A tyrosine on a loop of Protein ApaG was the most distinctive residue of this site, with side chains from several parts of a 63-residue minibinder gathered around it. All structures and binding outcomes described here were computed, and none came from an assay.

Target sequence: MNSTTTQGVTVSVSTSYLSEYSSPNQEHFVFAYRIDIRNHSEYTVKLLRRHWHIYDANGVVREVEGEGVVGQQPTLEPGDAHQYVSGCNLKTGIGKMRGTYLMERVADGRTFEVEIPEFTLVVPFRLN

Starting binder sequence: MKFRIKKYKNEKDNTYAAELIDEDDDYKTIYVIYVAEDLPLYFVIVYRKDGDKWVLVKVTIPP

The predicted pose of the binder on its target:
Amino acid sequence: MNSTTTQGVTVSVSTSYLSEYSSPNQEHFVFAYRIDIRNHSEYTVKLLRRHWHIYDANGVVREVEGEGVVGQQPTLEPGDAHQYVSGCNLKTGIGKMRGTYLMERVADGRTFEVEIPEFTLVVPFRLN
Amino acid sequence: MKFRIKKYKNEKDNTYAAELIDEDDDYKTIYVIYVAEDLPLYFVIVYRKDGDKWVLVKVTIPP
Repeated sequence: MNSTTTQGVTVSVSTSYLSEYSSPNQEHFVFAYRIDIRNHSEYTVKLLRRHWHIYDANGVVREVEGEGVVGQQPTLEPGDAHQYVSGCNLKTGIGKMRGTYLMERVADGRTFEVEIPEFTLVVPFRLN
Repeated sequence: MKFRIKKYKNEKDNTYAAELIDEDDDYKTIYVIYVAEDLPLYFVIVYRKDGDKWVLVKVTIPP
């Protein structure tokens, strides 16, 4: 579990390996990650966009940017939290992800970036 | 088109998957809703038939 706070917004991440949907012989390794976004600030904020960098141990870097998370742009009042699960496919059993959310303060429309803590994606059988 | 539920034996997190399977002579596409701790993960897996077995060729899972 990795956690980072930016301007009162805390992002926490945990990961799991989905062996039943992976195929190592075909270079497909599927990971799920669970994200908790909690607003400890005094502002109501709306998650507008996500921006990911995905690093595979073979040296490939993928960049993904889009609106919302899992089809949602949650609005978080002070003290609110939002949880979601998403996933990532790697060609190796080792990688990492990092990124940001673009947030908007609802009252004045000002935007700011919230850091997503860097986290590793590792298949369990490599961790002996 | 087939529908199935796969339950995973970890009673603490109530993990299951709902699968919608679309298969023809050459390809099998599985639309997956994987649910753990009441949170869904959506993704698509494609297999291609190679002789008498299915080989995974694509996973679409938006980060």

In the starting model, that tyrosine, target Y21, lay against binder V32, Y34, F43 and I45 and formed hydrogen bonds with binder Y8 and E19. Binder L39, L41 and the C-terminal tail followed the target strand from Q83 to N89. Each design was compared with the parent sequence, meaning the best binder up to that point. All substitutions were in the binder, and target residues are identified as such.

## Design 1: position 43

In our computational screen, F to Y at position 43 was predicted to weaken binding greatly. F43 had rested against target Y21, but with tyrosine the complex could not be modelled reliably. The added hydroxyl may have been hard to accommodate in a nonpolar contact.

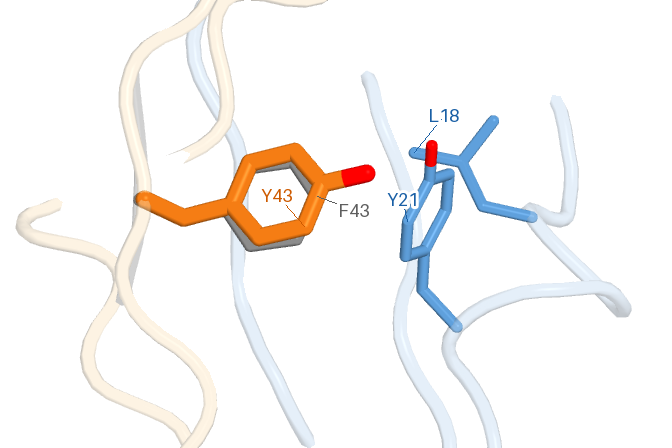
F to Y at position 43, with the old side chain in gray, the new one in orange, and target L18 and Y21 in blue. Only one of the repeated predictions is pictured each time, with dashes for its possible hydrogen bonds; the discussion ignores those that don't recur across predictions.

## Design 2: positions 43, 56 and 59

The predicted effect on affinity of F to W at position 43, L to K at 56 and V to Q at 59 was strongly detrimental. W43 reached target L18 as well as Y21, and K56 made hydrogen bonds to the target loop. However, Q59 only grazed target V30 and N89, where valine had packed, and Y8 lost its hydrogen bond to target Y21. No single substitution could be blamed.

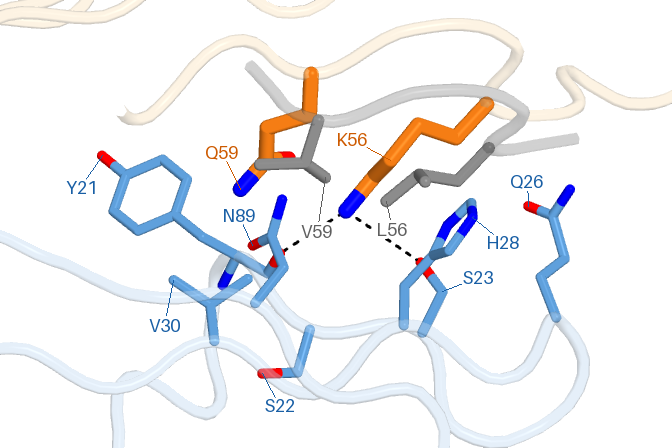
L to K at position 56 and V to Q at 59, with target Y21, S23, Q26, H28, V30 and N89.

## Design 3: positions 31, 37 and 61

The binder was altered by Y to H at position 31, E to D at 37 and I to L at 61. Its modelled grip stayed about as it was. Position 31 made no lasting target contact either way, and the shorter D37 kept the salt bridge to target R34. L61 remained against target G87 and C88 but let go of N89. The parent sequence was retained.

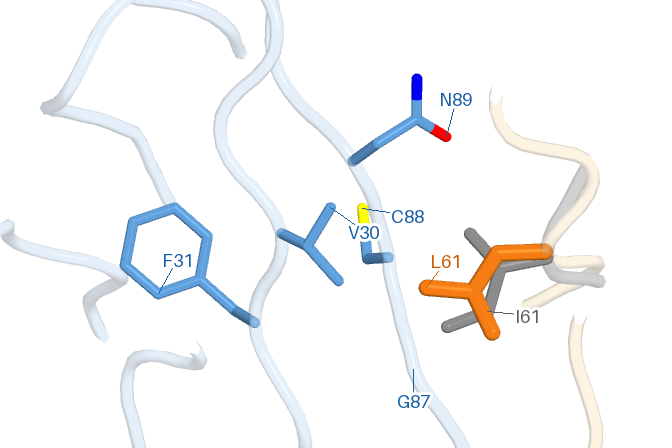
I to L at position 61, with target V30, F31, G87, C88 and N89.

## Design 4: positions 43, 58 and 61

Together, F to M at position 43, K to L at 58 and I to D at 61 were predicted to weaken binding sharply. M43 still met target Y21, while L58 gave up a marginal contact with target H28. D61 replaced packing along target G87 to N89 with a hydrogen bond to the G87 backbone. Losing either the aromatic ring or the tail's hydrophobic contact could have contributed.

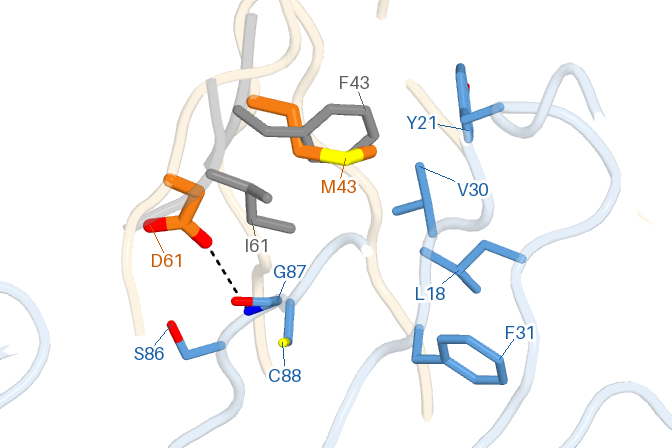
I to D at position 61 and F to M at 43, with target L18, Y21, V30 and S86 to C88.

## Design 5: position 40

The computed effect of P to I at position 40 was severely detrimental to affinity. Both residues merely brushed target V85, and Y42 lost its contact with target V70, as it had without penalty in design 3. The contacts therefore did not explain the result. Proline may have held the backbone in a shape that positioned L39 and L41.

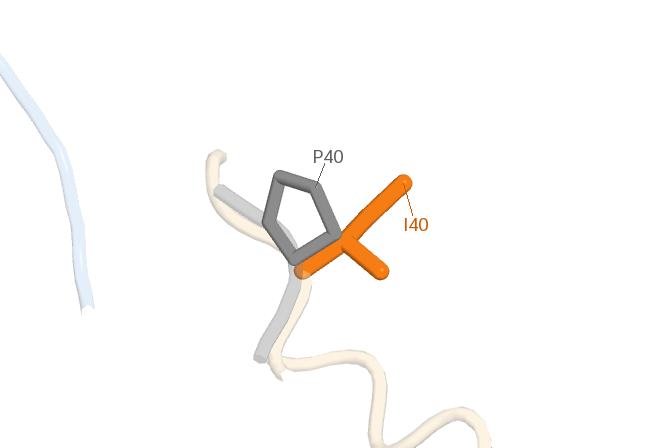
P to I at position 40, with no target residue near enough to draw.

## Design 6: positions 8, 41 and 56

With Y to W at position 8, L to Y at 41 and L to S at 56, the binder's predicted grip was essentially unchanged. W8 lay against target Y21 instead of hydrogen bonding to it, and Y41 added packing and a hydrogen bond to the backbone of target G87. S56 exchanged packing for hydrogen bonds with target S23 and H28, both polar side chains. Gains and losses may have cancelled, and nothing was carried forward.

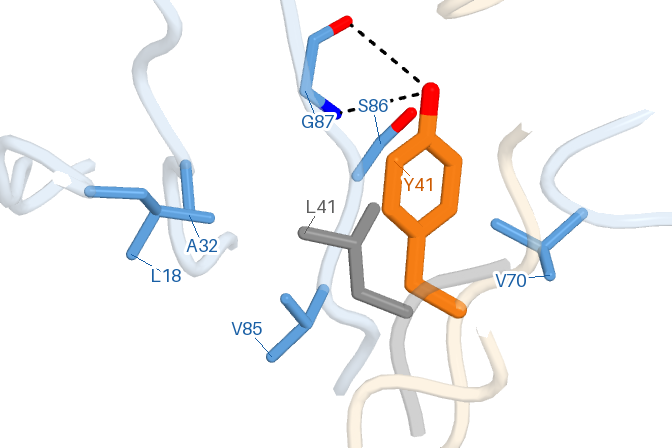
L to Y at position 41, with target L18, A32, V70 and V85 to G87.

## Design 7: position 43

In our screen, F to Q at position 43 was predicted to weaken binding greatly. No dependable bound arrangement emerged. A flexible, polar amide was probably a poor replacement for the phenyl ring beside target Y21.

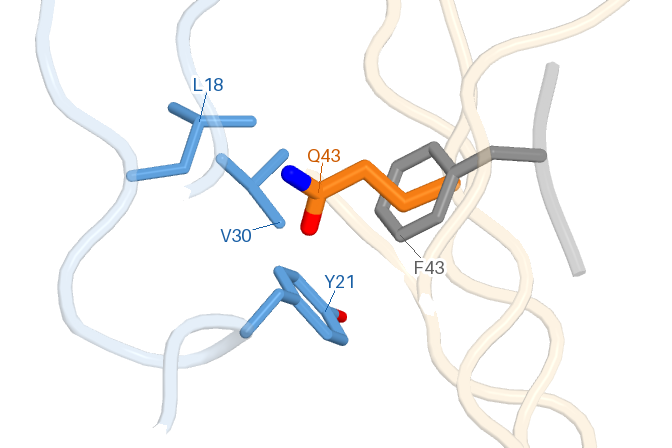
F to Q at position 43, laid onto the parent's pose, with target L18, Y21 and V30.

## Design 8: position 41

Little or no effect on affinity was expected from L to M at position 41. Methionine kept leucine's contacts with target V85 and S86 and extended to target L18, A32 and G87. The patch apparently had room for a longer nonpolar side chain, but touching more of it brought no predicted benefit, so leucine stayed.

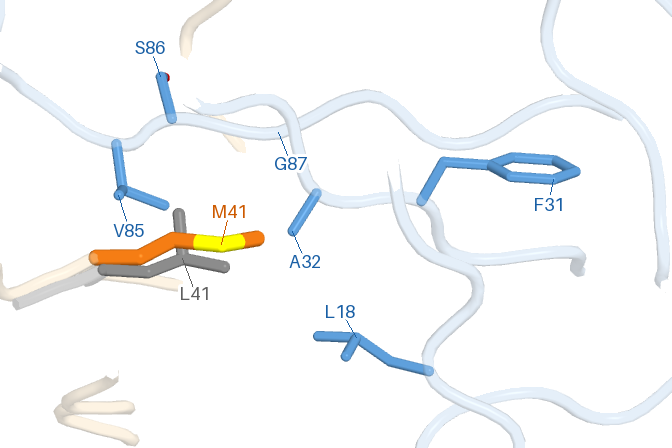
L to M at position 41, with target L18, F31, A32 and V85 to G87.

## Design 9: position 61

The binder was altered by I to D at position 61, and its modelled grip loosened. Aspartate formed a salt bridge with target R62 and a hydrogen bond to the backbone of target N89, but no longer covered target G87 and C88. The polar contacts probably did not repay the lost packing and the cost of stripping water from a carboxylate.

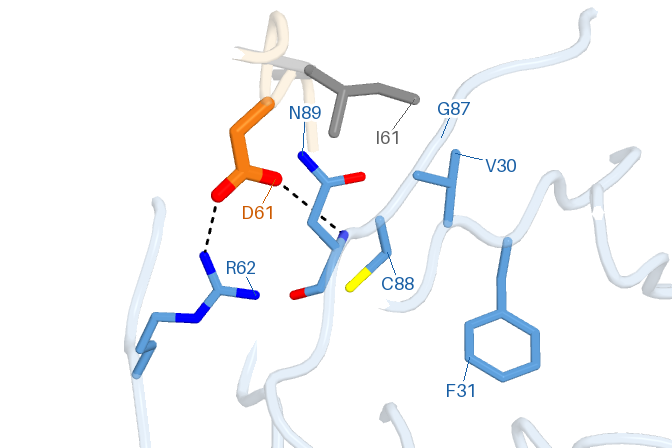
I to D at position 61, with target V30, R62 and G87 to N89.

## Design 10: positions 6, 40 and 62

The combination of K to R at position 6, P to V at 40 and P to L at 62 was predicted to weaken binding. R6 settled against target E20, whereas lysine had skimmed target Y21, and L62 preserved the backbone hydrogen bond to target S86. V40, like proline, hardly reached target V85. Design 5 made the loss of P40 a plausible cause, although it was not isolated here.

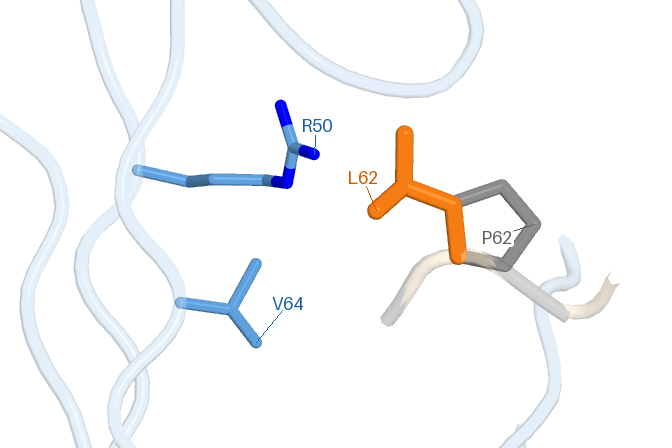
P to L at position 62, with target R50 and V64.

## Design 11: positions 43, 56 and 58

The predicted effect on affinity of F to E at position 43, L to F at 56 and K to R at 58 was strongly detrimental. The binder could not be placed with confidence, so its new contacts were unknown. A charge where F43 had met target Y21 was a likely liability, though the substitutions near target H28 may also have mattered.

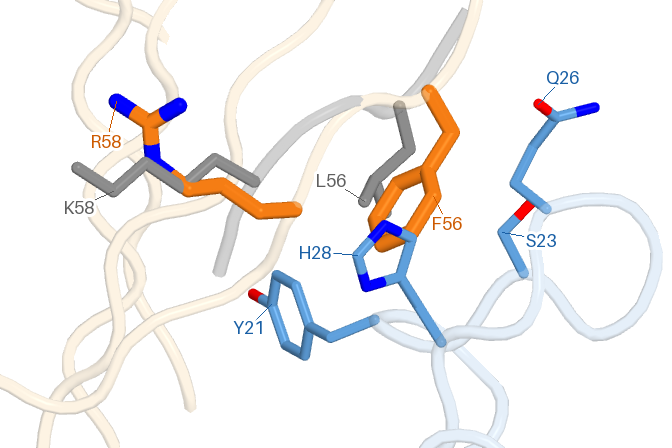
L to F at position 56 and K to R at 58, laid onto the parent's pose, with target Y21, S23, Q26 and H28.

## Design 12: positions 8, 17 and 43

After Y to F at position 8, A to M at 17 and F to M at 43, the computed grip was far looser. Lacking the hydroxyl, F8 lost the hydrogen bond to target Y21, and it scarcely met target E20. Both methionines touched target Y21, which suggested that simply surrounding that ring with nonpolar atoms was not enough.

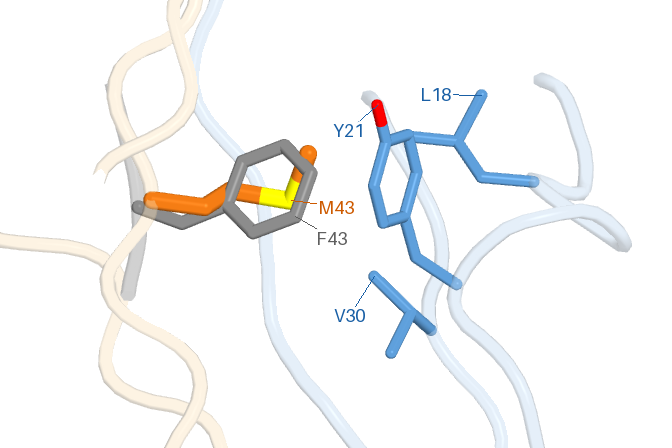
F to M at position 43, with target L18, Y21 and V30.

## Design 13: positions 32, 56 and 61

In our screen, V to Q at position 32, L to I at 56 and I to V at 61 were predicted to weaken binding greatly. I56 and V61 kept their predecessors' partners, with I56 adding target S22. Q32 lost valine's contact with target Y21, and binder Y34 came away from target L18 and Y21. Disruption of this nonpolar cluster was a reasonable but unproven explanation.

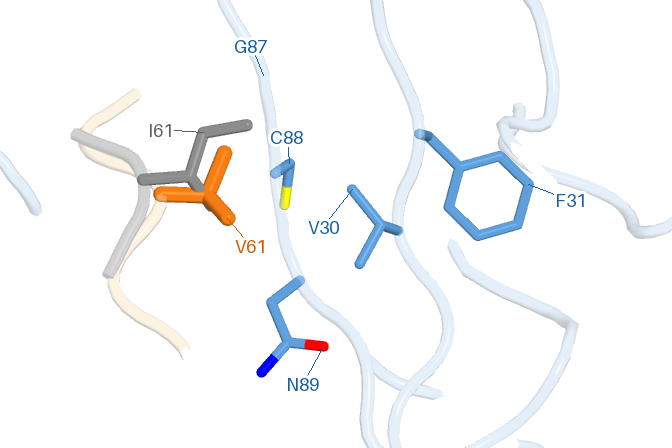
I to V at position 61, with target V30, F31 and G87 to N89.

## Design 14: position 61

The modelled effect on affinity of I to L at position 61 alone was detrimental. Leucine kept the contacts with target G87 to N89 and added target V30, so local packing did not explain the decline. Farther away, the changes included loss of the hydrogen bond from Y8 to target Y21. That bond had survived in design 3, where the same substitution came with others and carried no net penalty.

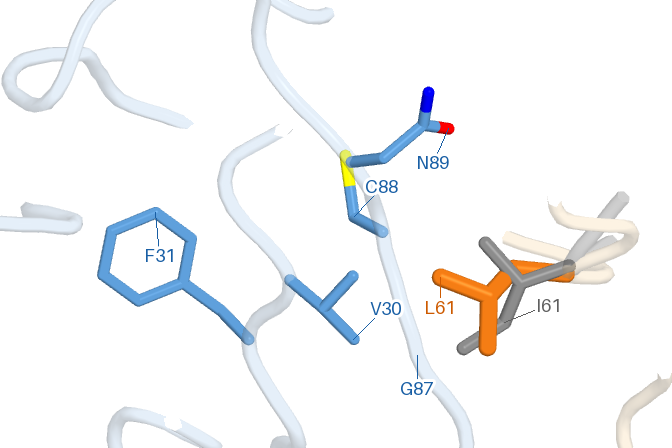
I to L at position 61, beside target V30, F31 and G87 to N89.

## Design 15: position 45

The binder was altered by I to L at position 45, and its predicted grip tightened. Both isomers lay against target Y21, so no new partner accounted for the gain. Moving the branch one carbon farther from the backbone may have improved the fit to the ring. This design became the parent sequence.

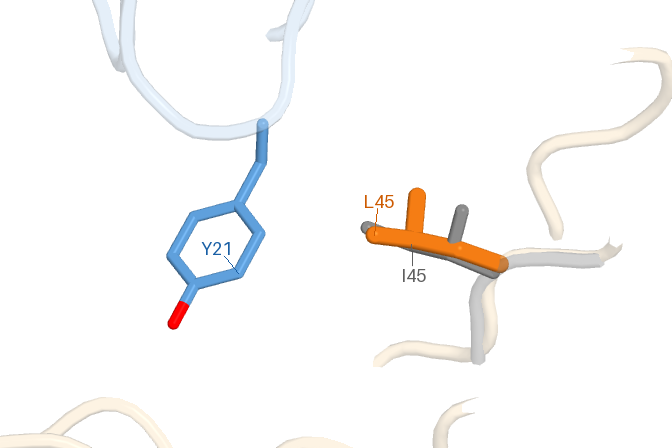
I to L at position 45, with target Y21.

## Design 16: position 39

In the new parent sequence, L to S at position 39 was predicted to weaken binding. Leucine had spanned target R34, Q83, Y84 and V85. Serine made a hydrogen bond to target R34 but packed only against V85, and that bond apparently could not make up for the uncovered surface.

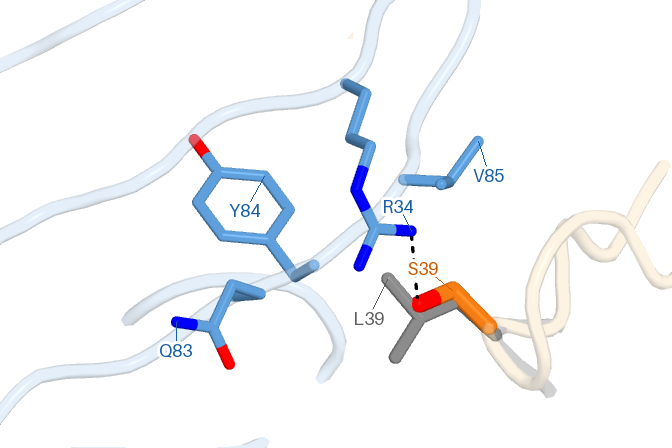
L to S at position 39, with target R34, Q83, Y84 and V85.

## Design 17: position 13

No appreciable effect on affinity was expected from D to L at position 13. Neither side chain made a persistent contact with the target from this binder loop, which probably explained why removing the charge mattered so little. The substitution was not kept.

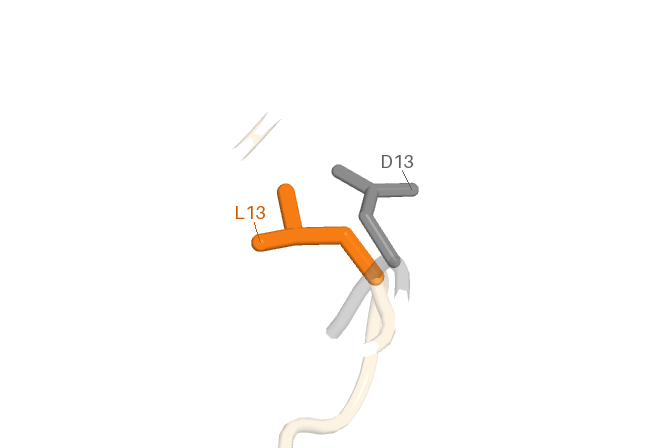
D to L at position 13, with no target residue near enough to draw.

## Design 18: positions 43, 62 and 63

With F to R at position 43, P to Q at 62 and P to F at 63, the modelled grip loosened drastically, and no trustworthy complex was obtained. In the parent sequence, F43 had met target L18 and Y21. The prolines had made backbone hydrogen bonds to target S86 and R50, with P63 resting on target I54 and V64. The result matched earlier replacements of F43, but the tail could have shared responsibility.

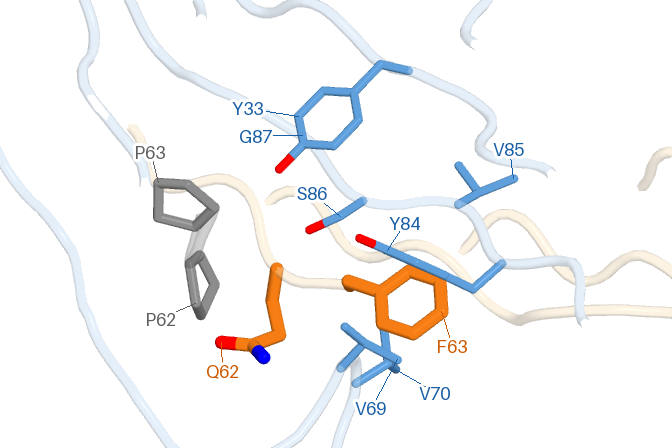
P to F at position 63 and P to Q at 62, laid onto the parent's pose, with target Y33, V69, V70 and Y84 to G87.

## Design 19: positions 37, 55 and 62

In our screen, E to D at position 37, V to I at 55 and P to D at 62 were predicted to strengthen binding. D37 kept the salt bridge to target R34 without glutamate's packing, and I55 stayed against target Q26. D62 retained the backbone hydrogen bond to target S86 and added a salt bridge to target R50, while L41 gained contact with target G87. The new charge pair was a plausible source of the gain, but no design tested it alone. All three substitutions were carried forward.

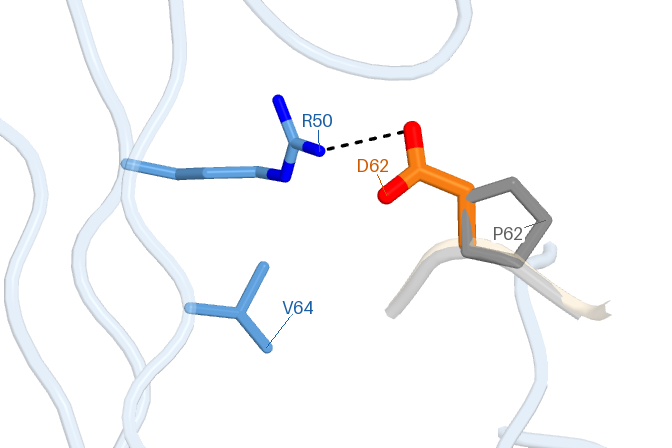
P to D at position 62, with target R50 and V64.

## The resulting binder

Design 19 was the best overall and was predicted to bind better than the starting sequence, with a confidently modelled interface. It differed from the start by D37, L45, I55 and D62.

Final binder sequence: MKFRIKKYKNEKDNTYAAELIDEDDDYKTIYVIYVADDLPLYFVLVYRKDGDKWILVKVTIDP

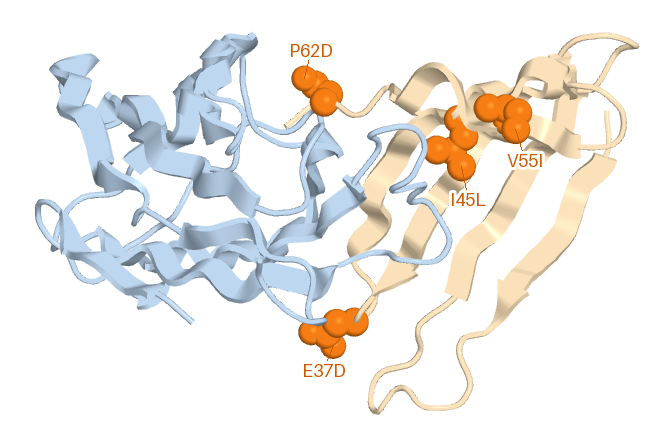
The whole final complex, with the target in pale blue, the binder in pale orange and side chains that differ from the start as orange spheres.

## What the target wanted

The predictions favored a closely fitted nonpolar cluster around target Y21, made of binder V32, F43 and L45 and edged by hydrogen bonds from Y8 and E19. Leucine was preferred to isoleucine at position 45. Every design that replaced F43 fared far worse, although only tyrosine and glutamine were tested alone.

Along the target strand from Q83 to N89, the predictions favored leucine at binder position 39, proline at 40 and isoleucine at 61, while position 41 accepted leucine or methionine. Acidic residues at 37 and 62 complemented target R34 and R50 in the best model.

The models argued against putting polar or charged groups into the cluster around target Y21, trading the packing of L39 or I61 for polar contacts, and treating P40 as dispensable because it made so little contact with the target.